# Mutating a minibinder against a YbjN domain-containing protein

Target, a YbjN domain-containing protein from a Planctomycetota bacterium: MFGEVDSAELYNKARRFFDEDEWFFEEDLENNALVSRFRGENGVWTCLARVQGPLVVFYSLLEVRVPEERRDAMAEFITRANYGLPFGAFEMDYSDGEVRLRTGFFTADVDFTTTHMRNIVYANLLTMDRYLPGIMRVIYGREDPKAVVEEIEREQDD

Starting design, a 72-residue minibinder: MLFSPLAGMISFEYEGRRYYAFLKKRSKTVYLVDADNPNAPSDQDIELDFESREERNAFLREKLGDDFHRFQ

Co-folded model of the target and the binder:
């Protein structure tokens, strides 16, 4: 089915992007993961890059948990936002309220490059930054997720 | 601009407030994000422009102590 993947080589290619883009990060080599924090225009969040077999995955992790009483509203927000995303997906763990945005690349039988890594990372960061204010309005402003998503998607970048 | 900061959750005091520092390795600019409200823009956020990376590093070493080597 898939060709053999050298996970160490793949991890090193992913790490090389972060080195070239001048990120400070911590390595969790036992899990083939890199951890950092990122400041966008609209706030700060935790970033995690991980290699899992032939998969390179990048996460933007919300640094606050969604309170139980807001998780249904956040699920609606996520569902509506995801429908408009051409790449990547927001996810929530209902059991603890963790929200994250996932992008990735499936490398089996494909040459993975630092340009591929740049693309999955920056698509993720820009999307998280765009929706972060809406996420906070749903959690802390207790606003209606439908209205919030519509407002965000009506606004133009620039 | 998008920046990739110090990994970790270490804040420090600057001019009476707690901040997290965000910067790229070769930048002479450090962004101080209000540690009390990092999930939203704050009018307390500060951009510090140093004349050199050496001055930047001296500032960070003073504020972070032992944790400064994470920026190396």
């Amino acid at each position: 089915m898939f060709g053999e993947v050298d996970s160490a080589e793949l991890y090193n290619k992913a790490r090389r992007f972060f080195d070239e883009d001048e990120w400070f990060f911590e390595e969790d080599l036992e899990n083939n993961a890199l951890v950092s924090r990122f400041r966008g225009e609209n706030g700060v969040w935790t970033c995690l890059a991980r290699v899992q077999g032939p998969l390179v995955v990048f996460y933007s992790l919300l640094e606050v948990r969604v309170p139980e009483e807001r998780r249904d509203a956040m699920a609606e927000f996520i569902t509506r936002a995801n429908y408009g995303l051409p790449f990547g997906a927001f996810e929530m763990d209902y059991s603890d309220g963790e929200v994250r945005l996932r992008t990735g690349f499936f490398t089996a039988d494909v040459d993975f490059t630092t340009t591929h890594m740049r693309n999955i990372v920056y698509a993720n960061l820009l999307t998280m930054d765009r929706y972060l204010p809406g996420i906070m309005r749903v959690i802390y402003g207790r606003e209606d997720p439908k209205a919030v998503v519509e407002e965000i998607e009506r606004e133009q970048d620039d | 601009m998008l920046f990739s900061p110090l990994a970790g959750m270490i804040s420090f005091e600057y001019e009476g407030r707690r901040y997290y520092a965000f910067l790229k390795k070769r930048s002479k600019t450090v962004y101080l994000v209000d540690a009390d409200n990092p999930n939203a823009p704050s009018d307390q956020d500060i951009e510090l422009d140093f004349e050199s990376r050496e001055e930047r590093n001296a500032f960070l070493r003073e504020k972070l102590g032992d944790d400064f080597h994470r920026f190396q």

The site includes an acidic and aromatic stretch of the target from Asp19 to Glu26, a strand carrying Arg37, Phe38 and Arg39, and nearby Val44. All structures here, and every gain, loss or tie, are computed estimates rather than measurements. Each trial mutates the working design, the best so far, which is initially the starting design.

## Trial 1: K25L

The binder's loop residue Lys25 forms a salt bridge with target Asp19, shares a backbone hydrogen bond with Glu22, and packs against Glu22 and Phe24. Following K25L, the target is predicted to be bound far worse than by the working design.

The variant has no reliable pose and is dropped. Leucine is shorter and uncharged, so it probably cannot replace a side chain that lies along an aromatic ring and ends among acids.

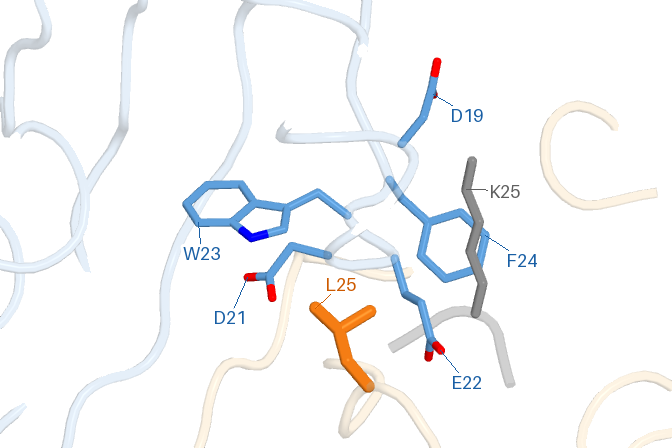
K25L, laid onto the earlier pose, near target Asp19, Glu22 and Phe24, with the old side chain gray, the new one orange and target residues blue. Only one of the repeated predictions is pictured each time, with dashes for its possible hydrogen bonds; the description keeps to bonds found in a majority of the models.

## Trial 2: F22K

Phe22, on the binder's second strand, rests against target Arg37, Phe38, Arg39 and Val44. With F22K, the binder appears in the model to bind less tightly.

Its placement becomes uncertain, and Phe22 stays. The likely cost is twofold: a broad hydrophobic ring disappears, and a positive charge arrives between two target arginines.

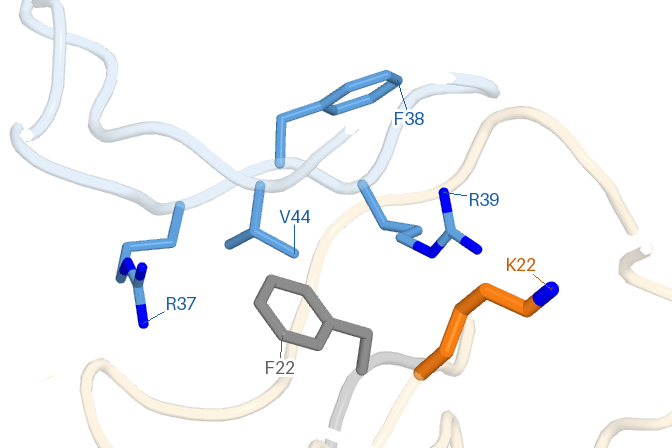
F22K beside target Arg37, Phe38, Arg39 and Val44.

## Trial 3: K25M and R70Y

Binder Lys25 contacts target Asp19, Glu22 and Phe24, while Arg70, in the binder's second helix, pairs with target Glu26. K25M and R70Y together send predicted binding sharply down against the working design.

No trustworthy pose emerges, and neither is kept. Both remove a positive charge facing an acid, a plausible cause, though their effects cannot be separated.

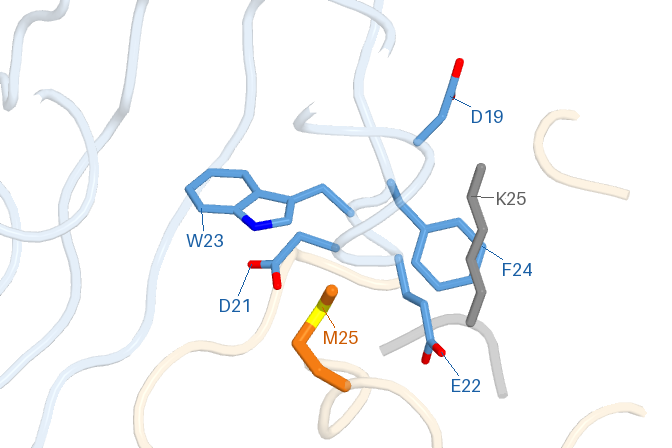
K25M, laid onto the earlier pose, near target Asp19, Glu22 and Phe24.

## Trial 4: A7S

Ala7, in the binder's N-terminal loop, packs against target Phe25 and Glu26. Assuming the binder acquires A7S, the complex is predicted to be more stable.

Ser7 only grazes Glu26, and the new contacts arise elsewhere. Binder Leu2 and the Pro38 backbone engage target Arg39, and binder Asn39 meets target Gly43. Binder Tyr20 leaves Arg37, and Val33 and the Pro38 backbone let go of Val44. A small polar residue may allow the binder to settle differently. A7S joins the working design.

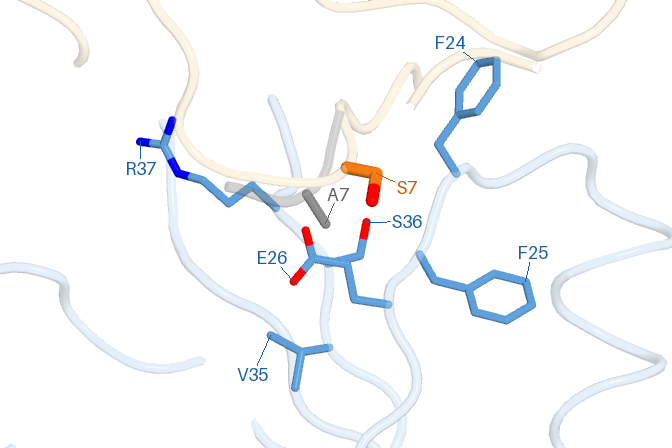
A7S with target Phe24, Phe25, Glu26 and Arg37.

## Trial 5: K24W and R70G

The binder's loop residue Lys24 binds target Asp21 through a salt bridge and a hydrogen bond to its backbone, and leans on Glu22. Binder Arg70 now only skims Phe24 and Glu26. What K24W and R70G do, in the prediction, is greatly reduce binding.

The pose is unresolved, and the pair is discarded. Tryptophan cannot pair with Asp21 as lysine does, and glycine may loosen the helix; either could be responsible.

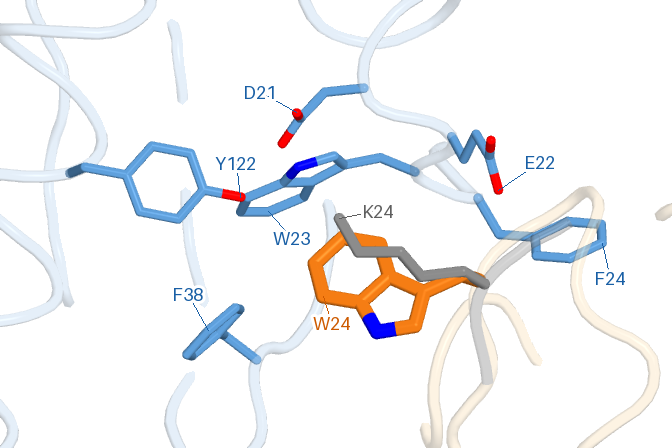
K24W near target Asp21, Glu22 and Trp23.

## Trial 6: S7I

Binder Ser7 lightly touches target Glu26. S7I is expected to lower affinity for the target.

Ile7 finds no lasting contact. The binder's Pro38 and Ala40 backbones lose their hydrogen bonds to target Arg39, while starting contacts return, including the backbone bond to Val44. The bulky, branched side chain seems to undo the shift that came with serine, so Ser7 stays.

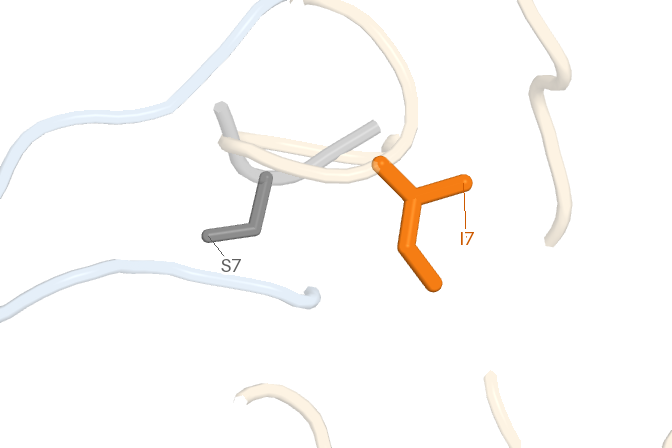
S7I, with the old binder laid onto the new pose and no target residue close enough to draw.

## Trial 7: P5M and M9S

In the binder's N-terminal loop, Pro5 brushes target Phe24 and Arg37, and Met9 packs against Arg37. Following P5M and M9S, the target is predicted to be bound better than by the working design.

Met5 reaches target Ser36. Ser9 hardly meets Arg37, but binder Tyr20 regains its contact there. Removing proline may free the loop, and shrinking residue 9 may make room for Tyr20, though neither mutation can be credited alone. Both are carried forward.

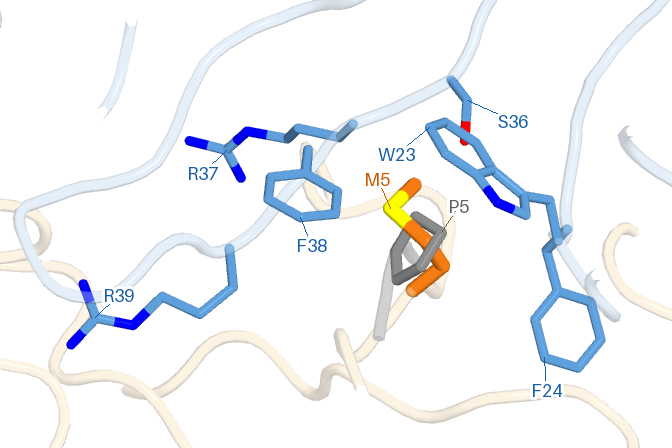
P5M beside target Phe24, Ser36 and Arg37.

## Trial 8: P41A

The binder's loop residue Pro41 sits at the fringe of target Arg39 and Glu41. With P41A, the binder appears in the model to bind far less tightly.

Ala41 gains a backbone hydrogen bond with target Asn42, but the binder's N-terminus rearranges: Phe3 leaves target Phe38 and Tyr122, and Leu2 takes over at Phe38. Proline's rigidity may maintain a loop shape on which the wider fit depends. Pro41 is retained.

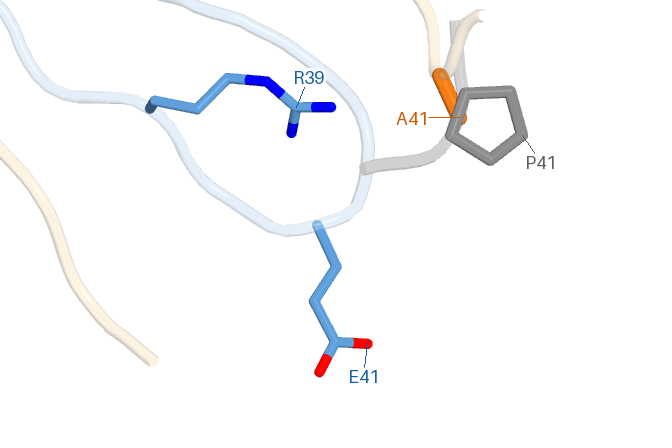
P41A near target Arg39 and Glu41.

## Trial 9: K24R and R26H

Binder Lys24 grips target Asp21 and touches Glu22; binder Arg26, in the same loop, packs on Glu22 and hydrogen-bonds to it through the backbone. K24R and R26H leave predicted binding roughly flat against the working design.

Arg24 keeps the bond to Asp21's backbone but lacks the salt bridge and the Glu22 contact. His26 preserves Arg26's contacts and adds a hydrogen bond to Glu22. These changes may offset each other, and neither mutation is adopted.

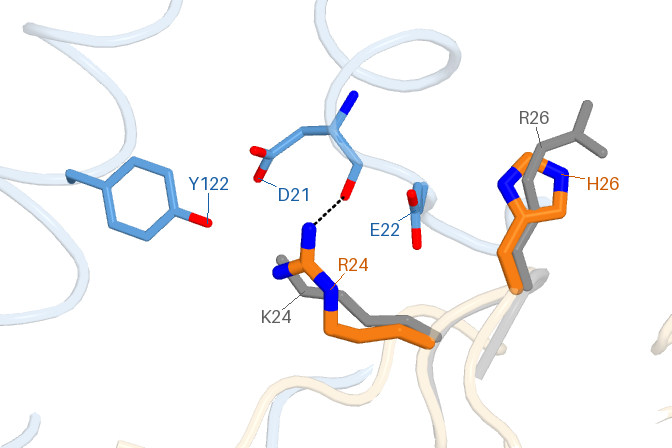
K24R and R26H near target Asp21 and Glu22.

## Trial 10: L6F and K24R

The binder's loop residue Leu6 has no persistent target contact, while Lys24 engages target Asp21 and Glu22. Assuming the binder acquires L6F and K24R, the complex is predicted to be about as stable as before.

Phe6 lies against target Phe24, Phe25 and Glu26. Arg24 reproduces all of lysine's contacts this time, suggesting that either long, positive side chain can serve. The working design is unchanged.

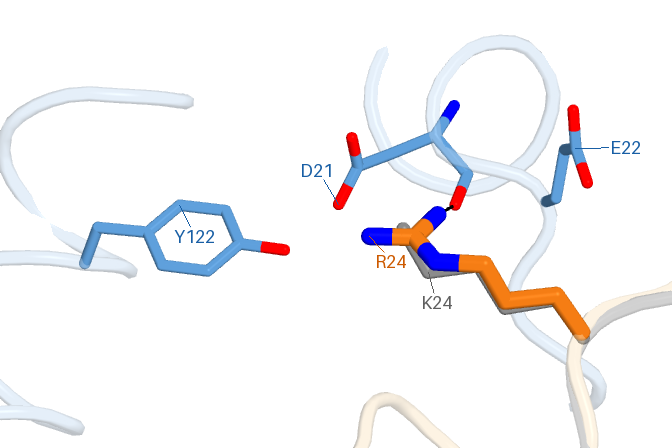
K24R near target Asp21, Glu22 and Tyr122.

## Trial 11: F22Y and K25R

Binder Phe22 covers target Arg37, Phe38, Arg39 and Val44. Binder Lys25 now packs along Glu22, Trp23 and Phe24, keeping its backbone bond with Glu22. The computed effect of F22Y and K25R is to cut binding steeply.

Tyr22 retains only Arg39. Arg25 turns to Asp21, and binder Lys24 loses its salt bridge there. The added hydroxyl may fit poorly, or arginine may displace its neighbor; the pairing leaves this open. Both are set aside.

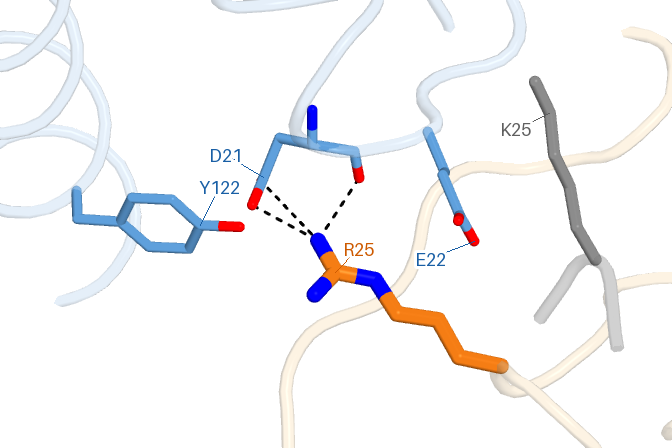
K25R near target Asp21 and Glu22, with the old binder laid onto the new pose.

## Trial 12: R26Y

Binder Arg26 meets target Glu22 through packing and a backbone hydrogen bond. R26Y is expected to leave affinity about intact.

Tyr26 makes the same contacts, as histidine did. This position probably relies more on its backbone than on its charge. With no clear gain, Arg26 remains.

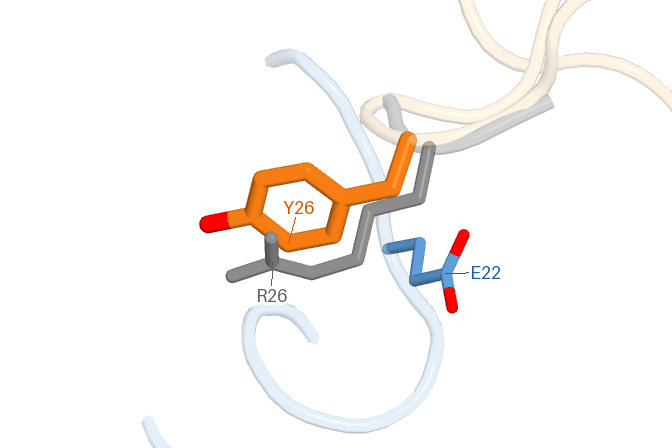
R26Y beside target Glu22.

## Trial 13: L6F

Binder Leu6, now mutated alone, has no steady hold on the target. Following L6F, the target is predicted to be bound about as well as by the working design.

Phe6 again covers target Phe24, Phe25 and Glu26, and binder Lys25 recovers its salt bridge with Asp19. However, binder Phe3 loses Tyr122 and Met5 loses Ser36. The loop seems to trade one set of contacts for another, and L6F is not kept.

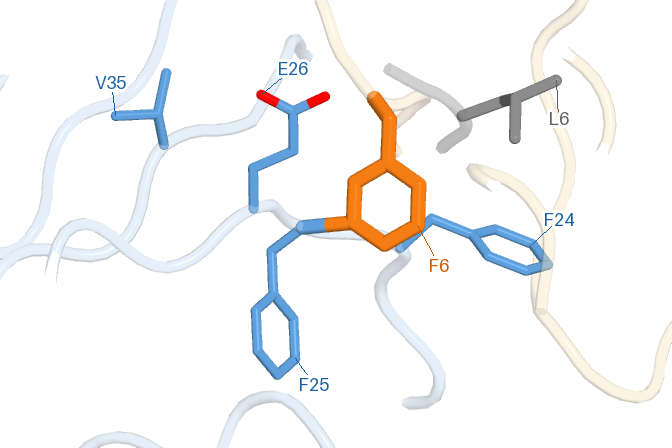
L6F near target Phe24, Phe25 and Glu26, with the old binder laid onto the new pose.

## Trial 14: F71S

Phe71, in the binder's second helix, makes only glancing contact with target Phe24. With F71S, the binder appears in the model to bind much less tightly.

Ser71 does pack against Phe24, so the local contact does not explain the result. Elsewhere, binder Leu2 replaces Phe3 at target Phe38 and Tyr122, and Lys24 loses its salt bridge with Asp21. The ring may support the binder's own structure. Phe71 stays.

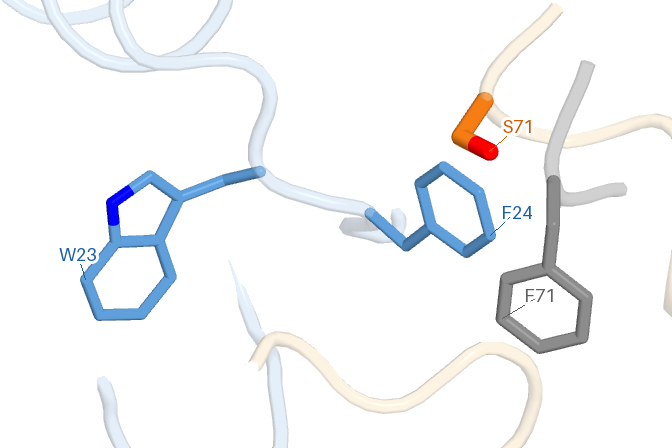
F71S near target Trp23 and Phe24, with the old binder laid onto the new pose.

## Trial 15: K25A and F71Q

Binder Lys25 runs along target Glu22, Trp23 and Phe24, and binder Phe71 grazes Phe24. K25A and F71Q take predicted binding far below that of the working design.

Ala25 scarcely reaches Asp21 and Glu22, and Gln71 only skims Phe25, Glu26 and Glu27. Binder Arg53 gains a salt bridge with Glu22, while Lys24 loses its own with Asp21, suggesting a shifted pose. Both positions have proved sensitive, so either mutation may contribute. Neither is kept.

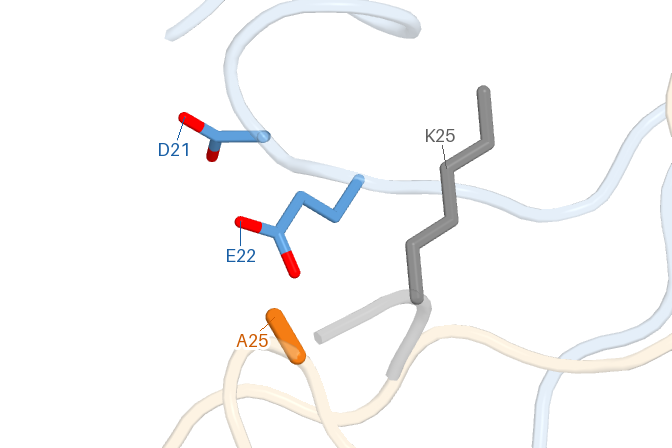
K25A near target Asp21 and Glu22, with the old binder laid onto the new pose.

## Trial 16: D45N

The binder's loop residue Asp45 forms a salt bridge with target Arg39. Assuming the binder acquires D45N, the complex is predicted to be far less stable.

Asn45 makes only faint contact with Arg39, and binder Ser42 loses its backbone bond with target Glu41. Asparagine is nearly the same size as aspartate, so the missing charge is the likely cause. Asp45 is retained.

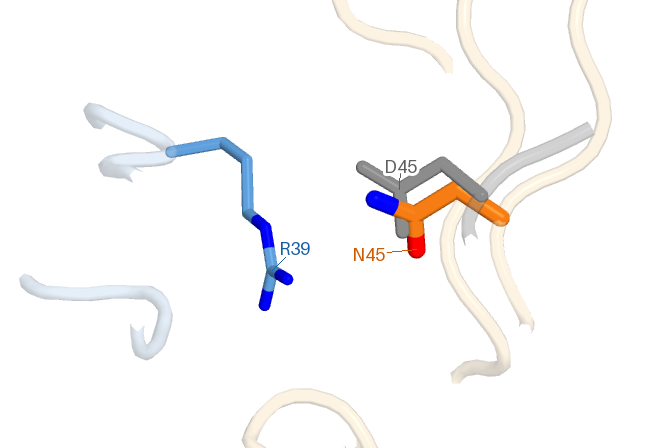
D45N beside target Arg39.

## The resulting design

The best design carries P5M, A7S and M9S. It is predicted to bind far better than the starting design, with a confidently modelled interface.

Final sequence: MLFSMLSGSISFEYEGRRYYAFLKKRSKTVYLVDADNPNAPSDQDIELDFESREERNAFLREKLGDDFHRFQ

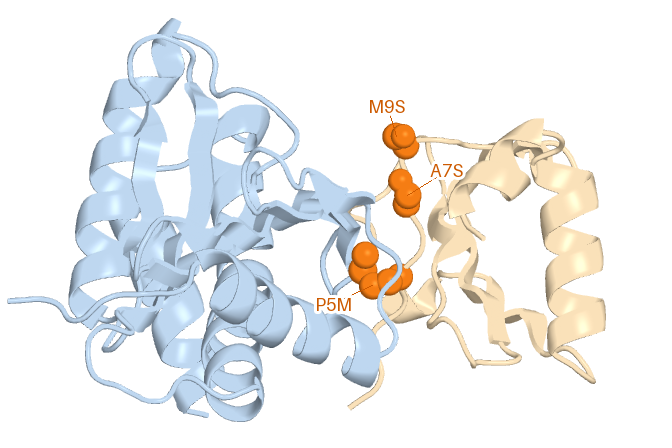
The final complex, with the target pale blue, the binder pale orange and side chains that differ from the start as orange spheres.

## What this target wants from a binder

The predictions favor phenylalanine at binder position 22, spanning target Arg37, Phe38, Arg39 and Val44, and a negative charge at 45 facing Arg39. Along the target's acidic stretch, they favor lysine or arginine at 24, near Asp21, and lysine at 25, against Glu22, Trp23 and Phe24. Every variant replacing Lys25 fares far worse, although only leucine is tried alone.

In the N-terminal loop, the favored arrangement has Phe3 against target Phe38 and Tyr122, serine at 7, and Met5 paired with Ser9. Positions 6 and 26 accept aromatic rings without a predicted gain.

The changes to avoid are a positive charge at 22, a neutral residue at 45, a bulky hydrophobic one at 7, and replacing Lys25. The predictions also favor keeping Pro41 and Phe71, which appear to matter despite their slight contact with the target.